Recognition of an Rpn family protein by a nanobody

The starting design is a nanobody that sits against a largely helical surface of an Rpn family recombination-promoting nuclease/putative transposase from Bacillaceae, possibly a single domain of it. All structures and binding effects described here are model predictions, not experimental findings.

Target: MEEIKQLDKDEAEQVLKLPNSWREKGIQEGELEAQKKIALNLLKEGLPIELISRATNLDYAEIEELRGRL

Starting nanobody: QVKLQESGGGLVQPGESLTLSCAVSVRGSRPLFSGWYRQAPGKQREMVASIASDGYAYYLDSVKGRFTVSRDNTKNTVKLQMNSLKPEDTAIYYCNAIFVYDYGVANYWGQGTQVTVSS

A model of the two together, with the target as the first chain:
Amino acid sequence: MEEIKQLDKDEAEQVLKLPNSWREKGIQEGELEAQKKIALNLLKEGLPIELISRATNLDYAEIEELRGRL
Amino acid sequence: QVKLQESGGGLVQPGESLTLSCAVSVRGSRPLFSGWYRQAPGKQREMVASIASDGYAYYLDSVKGRFTVSRDNTKNTVKLQMNSLKPEDTAIYYCNAIFVYDYGVANYWGQGTQVTVSS
Repeated sequence: MEEIKQLDKDEAEQVLKLPNSWREKGIQEGELEAQKKIALNLLKEGLPIELISRATNLDYAEIEELRGRL
Repeated sequence: QVKLQESGGGLVQPGESLTLSCAVSVRGSRPLFSGWYRQAPGKQREMVASIASDGYAYYLDSVKGRFTVSRDNTKNTVKLQMNSLKPEDTAIYYCNAIFVYDYGVANYWGQGTQVTVSS
């Protein structure tokens, strides 16, 4: 009886985590792509990385990688 | 439509001061960045100063301590106080404003105002 309750509890926790974790990752990836698009456009306008990093949530290494694509 | 108009340029002696002003004609939104660029003959245009919507200001190293950028959101103006002017500061100064639009940016420029520091 006790083992059966533990298993049901563990299964419920796994199910709750899987859908939320996958959805949260998808949202974070969409926000990152939006910030990268803004950062690329700011780089094209000639803004220094300090200002671009401040206006986005990207660090200097991420912005330098984007600059390499231009 | 966004329009920018600079004023305050002129001819000065070394060590003197000038205040540039930029009137930003805009309906509704505020820019992410407003700033000043300059271009001397034979040189590339360079950012002199920029101020973010939250008031953070960035300066070209050669003007730090001499120039101050400020914004009056009530009057929709951005100003550049230029102190201790040197002949090397001679250039056409352009006001700009950068807006964020969805995932893009729009950068608007004034027509420029001449600043000449006699040598």

Residues are numbered sequentially along each chain, without an antibody numbering scheme. The binder's Leu32 and Phe33 (CDR1), Met47 (framework) and Ile98 (CDR3) cover a nonpolar patch formed by target Leu42, Leu47, Pro48, Leu51 and Ala55. In CDR2, Tyr56 and Tyr58 lie against target Glu50 and Leu51, and Asp54 forms a salt bridge with target Arg54. In CDR3, Val100, Val105 and Asn107 follow the target helix from Ile38 to Glu45. Each variant is made from, and compared with, the best design so far, called the incumbent.

The first variant puts glutamine in place of both Asp54 and Tyr56, tryptophan in place of Val105 and lysine in place of Asn107. It is far inferior by the score, with no reliable binding pose. The original residues supply the salt bridge, hydrogen bonds to target Glu50 and Glu45, and packing on target Asn41 and Leu42, so the loss cannot be traced to one edit.

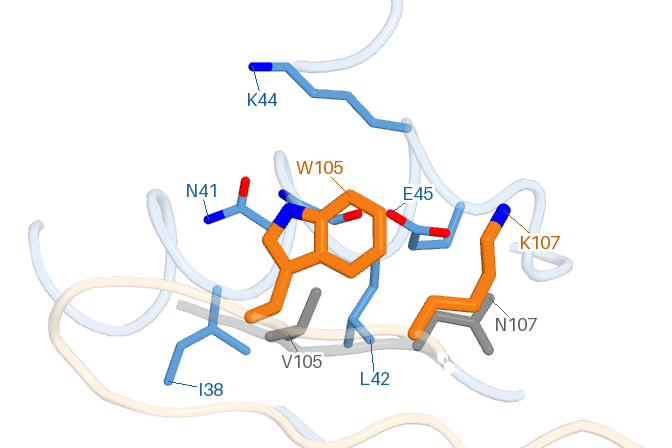
Tryptophan 105 and lysine 107 overlaid on the earlier pose near target Asn41, Leu42 and Glu45, with old side chains gray, new ones orange and target residues blue. Each close-up shows one of several predicted models, with close polar atoms joined by dashes; the description keeps to bonds found in a majority of the models.

Aspartate in place of Ile98, threonine in place of Asp102 and isoleucine in place of Tyr103 are together computed to be highly unfavorable. The pose becomes uncertain. Of these CDR3 residues, only Ile98 makes substantial contact, with target Leu47, so a charge against that leucine is a plausible but unproven cause.

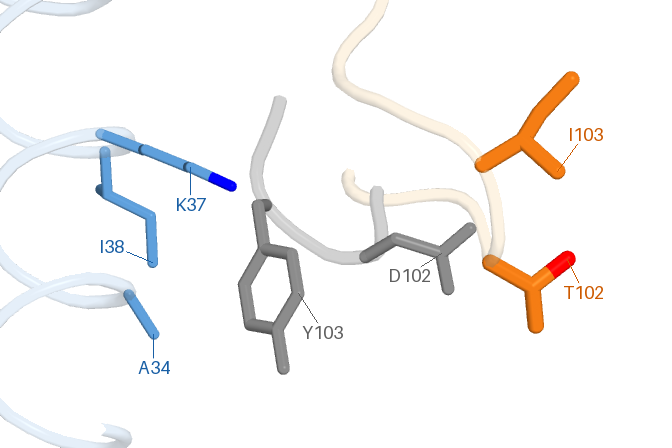
Threonine 102 and isoleucine 103 overlaid on the earlier pose near target Ala34, Lys37 and Ile38.

With serine in place of Tyr56, glutamate in place of Asp102, leucine in place of Tyr103 and glycine in place of Asn107, the design is far inferior by the score. No dependable pose emerges. Serine and glycine are probably too small to reproduce the packing of Tyr56 and the hydrogen bond from Asn107 to target Glu45.

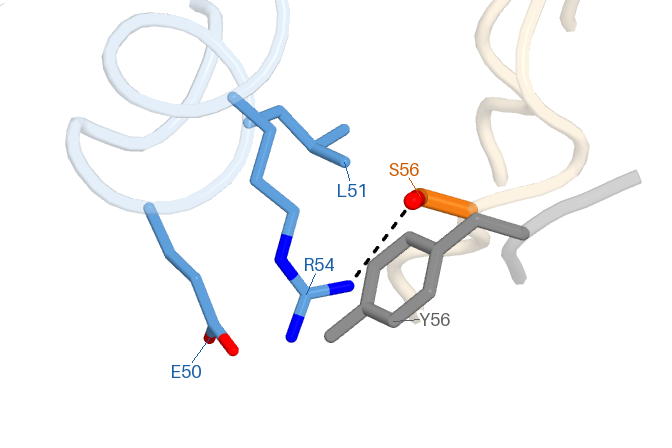
Serine in place of Tyr56, with target Glu50, Leu51 and Arg54.

Lysine in place of Tyr56, made alone, is computed to be strongly unfavorable. The tyrosine hydrogen-bonds to target Glu50 and rests on Glu50, Leu51 and Arg54; with lysine, the binder cannot be placed with any certainty. Lysine could in principle pair with the glutamate, but a flexible, charged chain apparently cannot replace the flat ring.

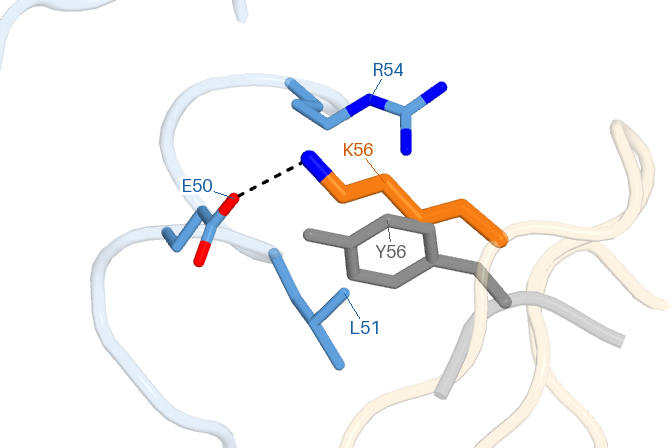
Lysine in place of Tyr56, with target Glu50, Leu51 and Arg54.

Another variant has alanine in place of Phe33, phenylalanine in place of Tyr56, glycine in place of Asp102 and leucine in place of Tyr103. By the score it is level with the incumbent, which is retained. Phe56 keeps the ring's packing without the hydrogen bond, suggesting that the hydroxyl is dispensable. Ala33 gives up the nonpolar patch and Gly102 only grazes target Ile38, while Leu103 gains contact with target Ala34 and a backbone hydrogen bond to Asn41. Gains and losses may cancel.

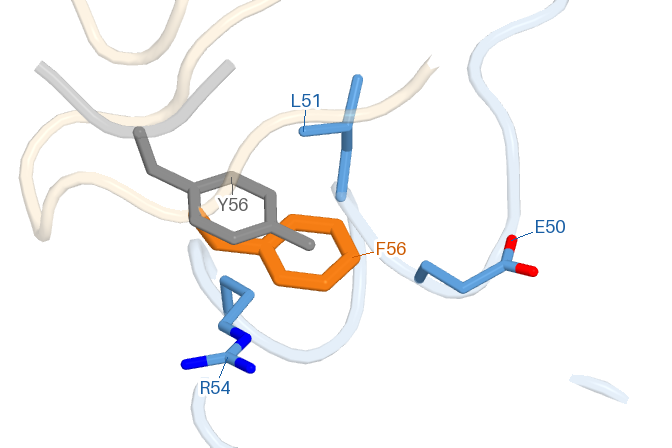
Phenylalanine in place of Tyr56, with target Glu50, Leu51 and Arg54.

Arginine in place of Leu32, aspartate in place of Phe33, phenylalanine in place of Tyr56 and histidine in place of Asn107 give a far inferior design by the score. Its pose is unresolved. Since Phe56 has just been tolerated, suspicion falls on the new charges facing the target's nonpolar patch, though His107 may contribute.

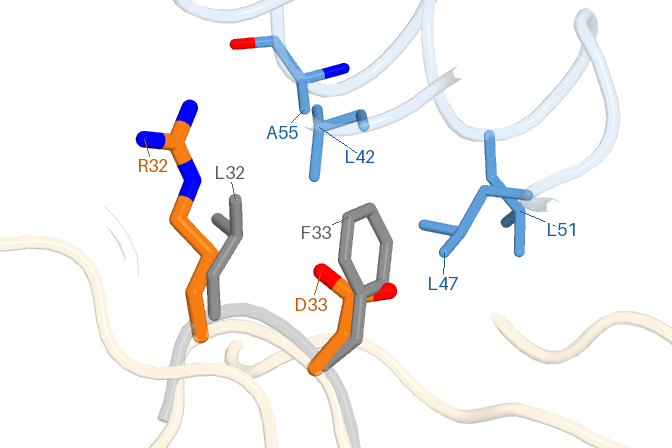
Arginine 32 and aspartate 33 overlaid on the earlier pose near target Leu42, Leu47, Leu51 and Ala55.

Threonine in place of Tyr103 is computed to be favorable, and this variant becomes the incumbent. The tyrosine merely brushes target Asn41, whereas threonine packs against target Ala34 and Lys37 and makes a backbone hydrogen bond with Asn41. A smaller side chain seems to let CDR3 settle against the helix, consistent with the similar contacts of Leu103.

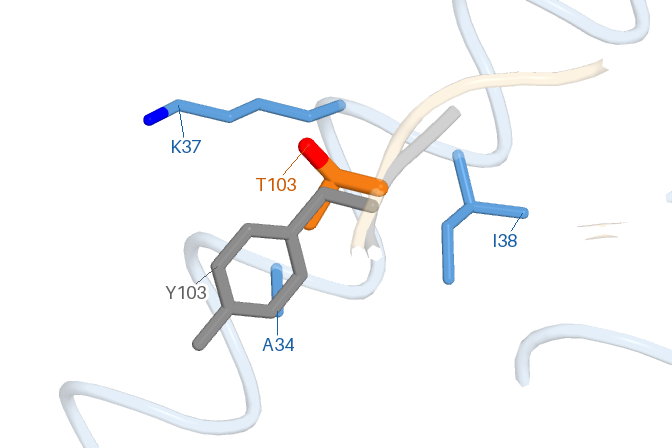
Threonine in place of Tyr103, with target Ala34, Lys37 and Ile38.

In CDR2, glycine in place of Ser50, isoleucine in place of Tyr56 and methionine in place of Tyr58 are jointly computed to be very unfavorable. No trustworthy pose remains. Ser50 hardly reaches target Leu51, but the tyrosines together cover target Pro48, Glu50, Leu51 and Arg54. Nonpolar character without the rings appears insufficient.

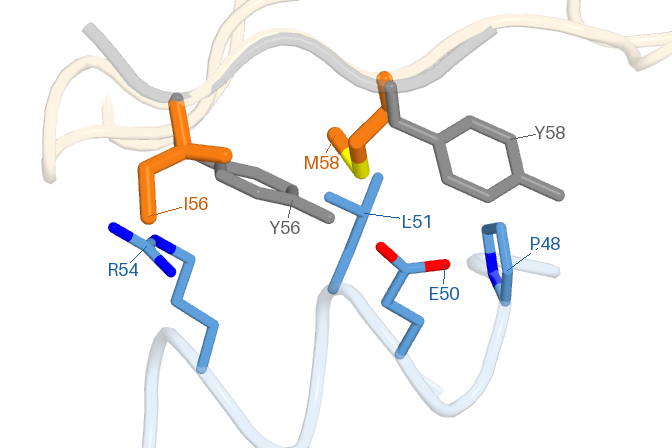
Isoleucine 56 and methionine 58 overlaid on the earlier pose near target Pro48, Glu50, Leu51 and Arg54.

Tyrosine in place of Asp54 is inferior by the score. It trades the salt bridge for packing on target Arg54 and Ala55 and a hydrogen bond to the backbone of target Leu51. Meanwhile, binder Leu32 loses target Ala55, and binder Tyr58 loses target Glu50. The bulky ring may gain its contacts at its neighbors' expense.

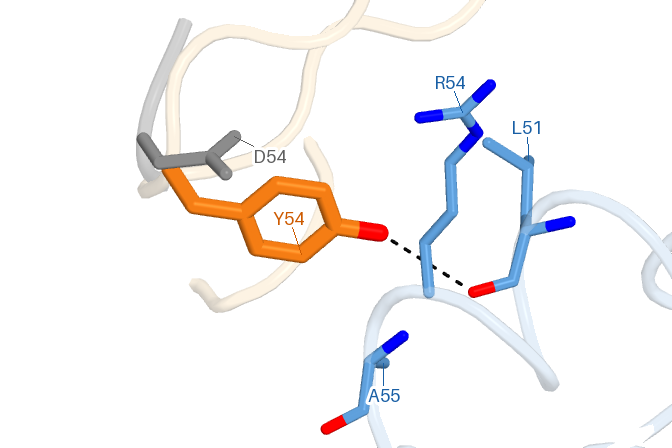
Tyrosine in place of Asp54, with target Leu51, Arg54 and Ala55.

Tyrosine in place of Asp102, phenylalanine in place of Gly104 and isoleucine in place of Val105 are computed to be about neutral, and the incumbent stands. The new rings only skim target Ile38 and Asn41, as their predecessors do, and isoleucine repeats valine's packing on target Asn41 and Leu42. The added bulk finds nothing new to hold.

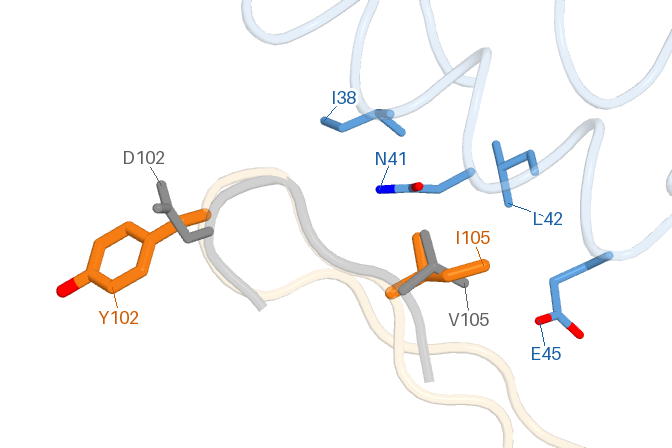
Tyrosine in place of Asp102 and isoleucine in place of Val105, with target Ile38, Asn41 and Leu42.

A variant with valine in place of Phe33, methionine in place of Tyr56 and lysine in place of Asn107 is far inferior by the score. Its placement is uncertain. Even alanine is tolerated at position 33 in an earlier combination, so removal of the ring at 56, or of the Asn107 hydrogen bond to target Glu45, is the likelier cause.

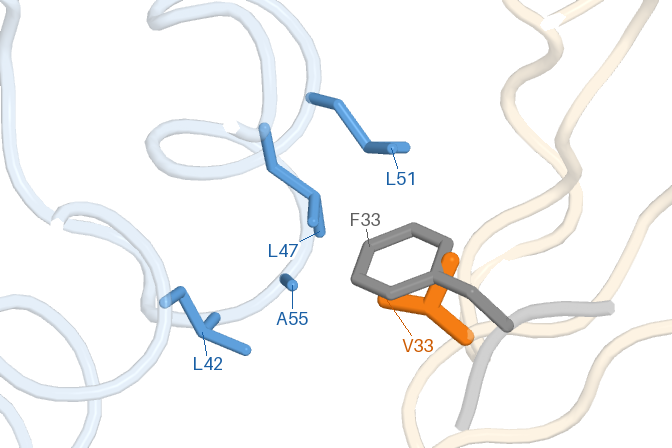
Valine in place of Phe33, with target Leu42, Leu47, Leu51 and Ala55.

Leucine in place of both Phe33 and Ala52, phenylalanine in place of Tyr56 and aspartate in place of Gly104 make a design that is superior by the score. All are carried forward. Where Ala52 has no lasting contact, Leu52 reaches target Leu51, Arg54 and Ala55. Leu33 keeps target Leu47 and Leu51 but releases Leu42 and Ala55, Phe56 preserves the ring's packing, and Asp104 stays peripheral. The added nonpolar contact at 52 is an attractive explanation, though this variant does not isolate it.

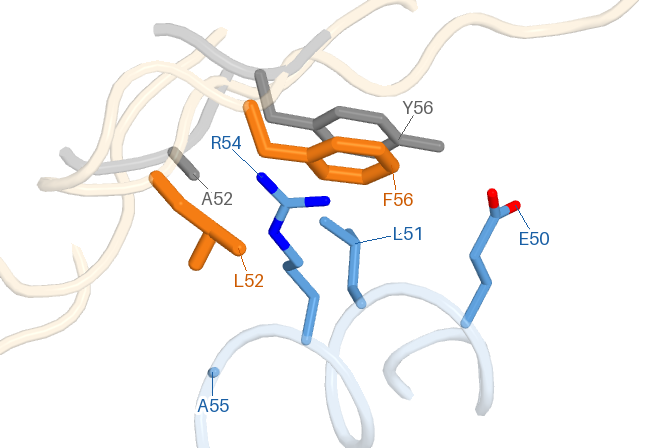
Leucine in place of Ala52 and phenylalanine in place of Tyr56, with target Glu50, Leu51, Arg54 and Ala55.

Arginine in place of Tyr101 leaves the score essentially unchanged and is not adopted here. Neither side chain at this CDR3 position engages the target consistently.

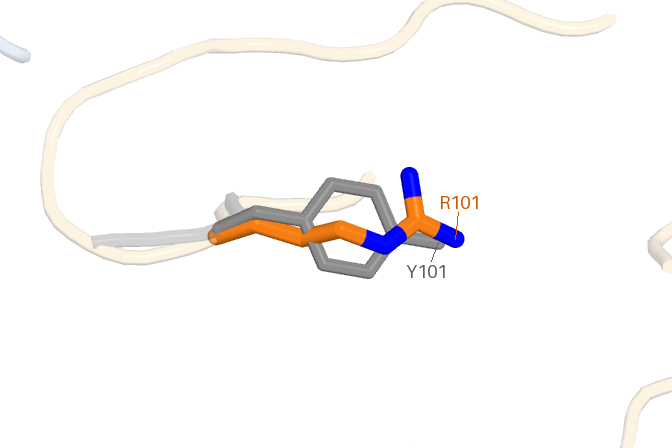
Arginine in place of Tyr101, with no target residue near enough to draw.

Proline in place of Leu32, glutamate in place of Leu33, arginine in place of Leu52 and asparagine in place of Asp54 are computed to be strongly unfavorable. A well-defined pose is lost. The binder's leucines cover target Leu42, Leu47, Leu51 and Ala55, a surface that offers charged replacements little compensation for shedding water. Arg52 may also repel target Arg54, now deprived of its aspartate partner.

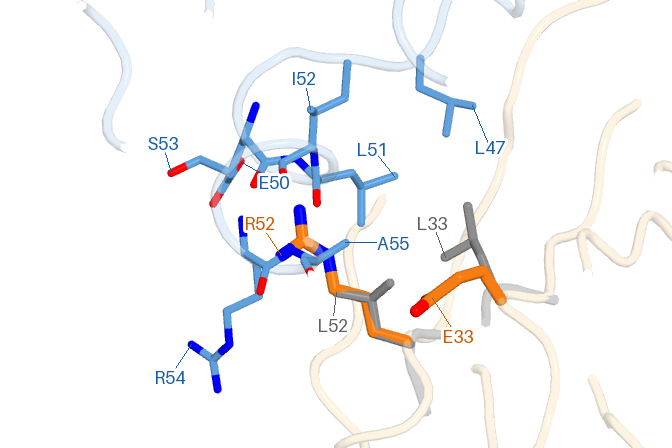
Glutamate 33 and arginine 52 overlaid on the earlier pose near target Leu47, Leu51, Arg54 and Ala55.

With asparagine in place of Tyr58, lysine in place of Asp104 and threonine in place of Val105, the variant is far inferior by the score. Asn58 retains target Leu51 but loses Pro48 and Glu50, and binder Thr103 loses a contact it has by now made with target Ile38. Lys104 and Thr105 contact the same residues as before, which points tentatively to the missing ring.

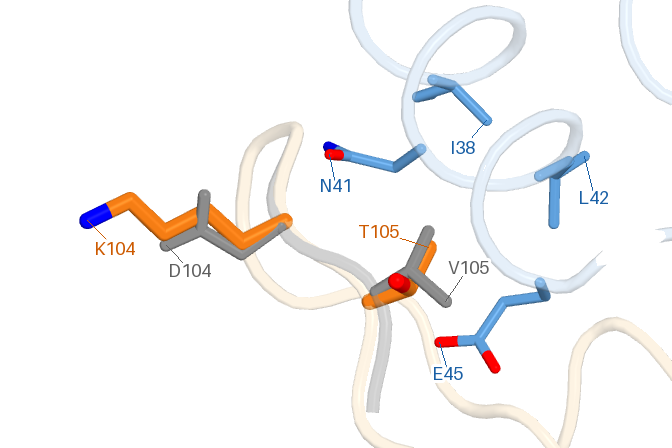
Lysine in place of Asp104 and threonine in place of Val105, with target Ile38, Asn41, Leu42 and Glu45.

Glutamate in place of Ser29 and methionine in place of Ser34, both in CDR1, join arginine in place of Tyr101, and the combination is computed to be favorable. It becomes the incumbent. None of these positions holds a steady contact with the target before or after, and Arg101 alone is neutral. The contacts do not explain the gain.

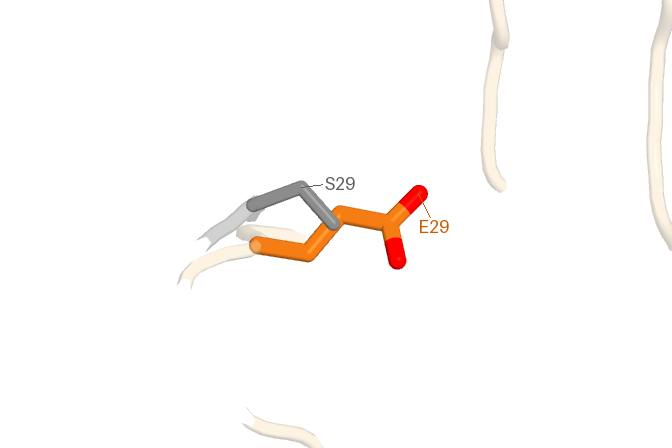
Glutamate in place of Ser29, with no target residue near enough to draw.

Arginine in place of Leu33, glutamate in place of Leu52, tyrosine in place of Phe56 and phenylalanine in place of Tyr58 are together computed to be highly unfavorable. Glu52 gains a salt bridge with target Arg54, Tyr56 regains its hydrogen bond to target Glu50, and Phe58 packs as before. However, positions 52 and 56 both lose target Leu51, position 52 loses Ala55, and Arg33 loses Leu47. The new polar bonds seemingly cannot repay the lost nonpolar packing.

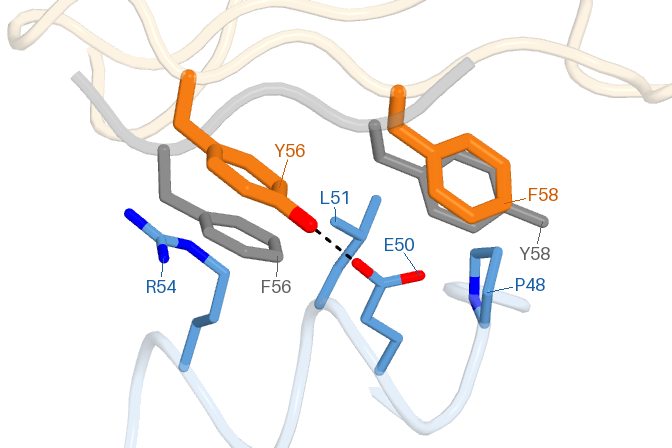
Tyrosine in place of Phe56 and phenylalanine in place of Tyr58, with target Pro48, Glu50, Leu51 and Arg54.

Glutamine in place of Asp54 is computed to make little difference, so the aspartate stays. A hydrogen bond to the backbone of target Arg54 replaces the salt bridge. The charge pair thus looks dispensable, and the earlier tyrosine's penalty more likely reflects its bulk.

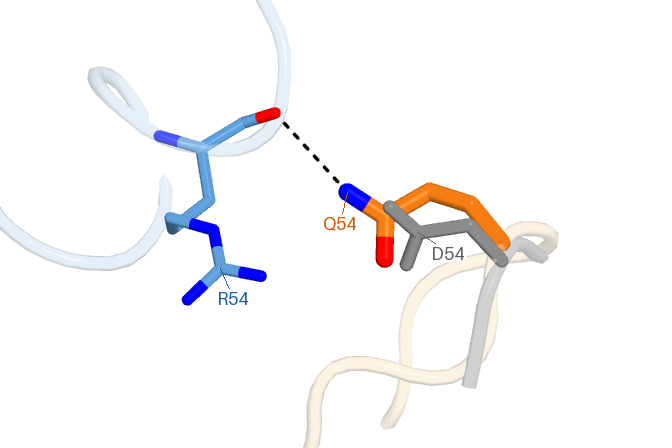
Glutamine in place of Asp54, with target Arg54.

Asparagine in place of Leu52 is inferior by the score. Leucine packs on target Leu51, Arg54 and Ala55, but the similarly sized, polar asparagine only grazes Arg54. Binder Leu33 also loses target Leu47, and the Asp54 salt bridge disappears. This single edit supports a role for nonpolar bulk at 52, perhaps including steadying its neighbors.

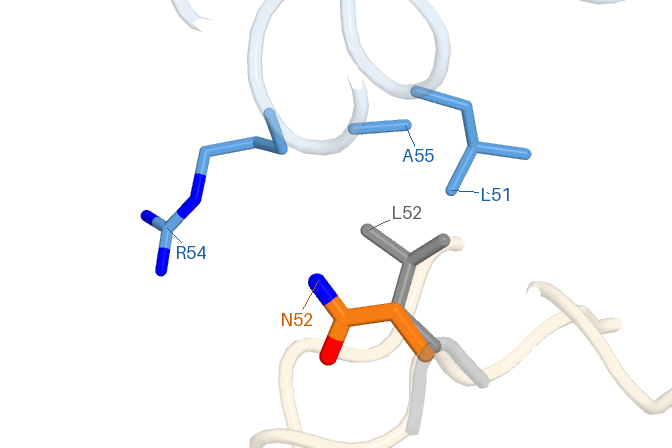
Asparagine in place of Leu52, with target Leu51, Arg54 and Ala55.

The best design overall carries Glu29, Leu33, Met34, Leu52, Phe56, Arg101, Thr103 and Asp104. It is far superior to the start by the score, and its interface is predicted with confidence.

Final nanobody: QVKLQESGGGLVQPGESLTLSCAVSVRGERPLLMGWYRQAPGKQREMVASILSDGFAYYLDSVKGRFTVSRDNTKNTVKLQMNSLKPEDTAIYYCNAIFVRDTDVANYWGQGTQVTVSS

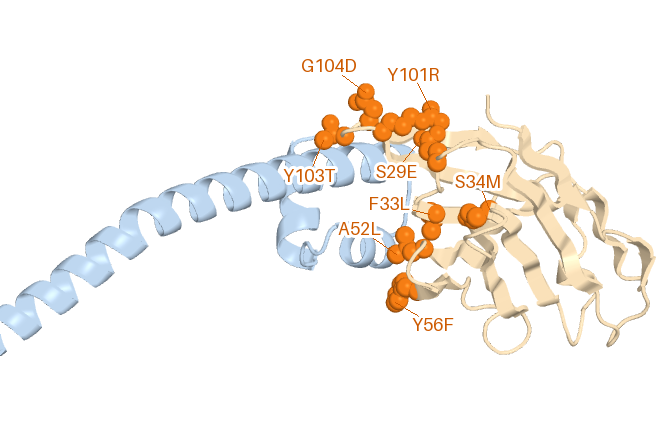
The final complex, with the target pale blue, the binder pale orange and side chains that differ from the start as orange spheres.

The predictions favor a binder that covers target Leu51 and its nonpolar neighbors. Leucines at binder positions 32, 33 and 52 do this, supported by Met47 and Ile98. Position 56 calls for an aromatic ring, with or without a hydroxyl, and a ring at 58 also appears useful. Position 54 accepts aspartate or glutamine. Along the target helix from Ala34 to Glu45, the predictions favor a compact threonine at binder position 103. Val100, valine or isoleucine at 105, and Asn107 complete that contact, though none is tested alone.

The edits to avoid, by these predictions, are charges facing the nonpolar patch, a polar residue at 52, a bulky ring at 54 and removal of the CDR2 rings. An extra salt bridge or hydrogen bond is not expected to make up for uncovering the target's leucines.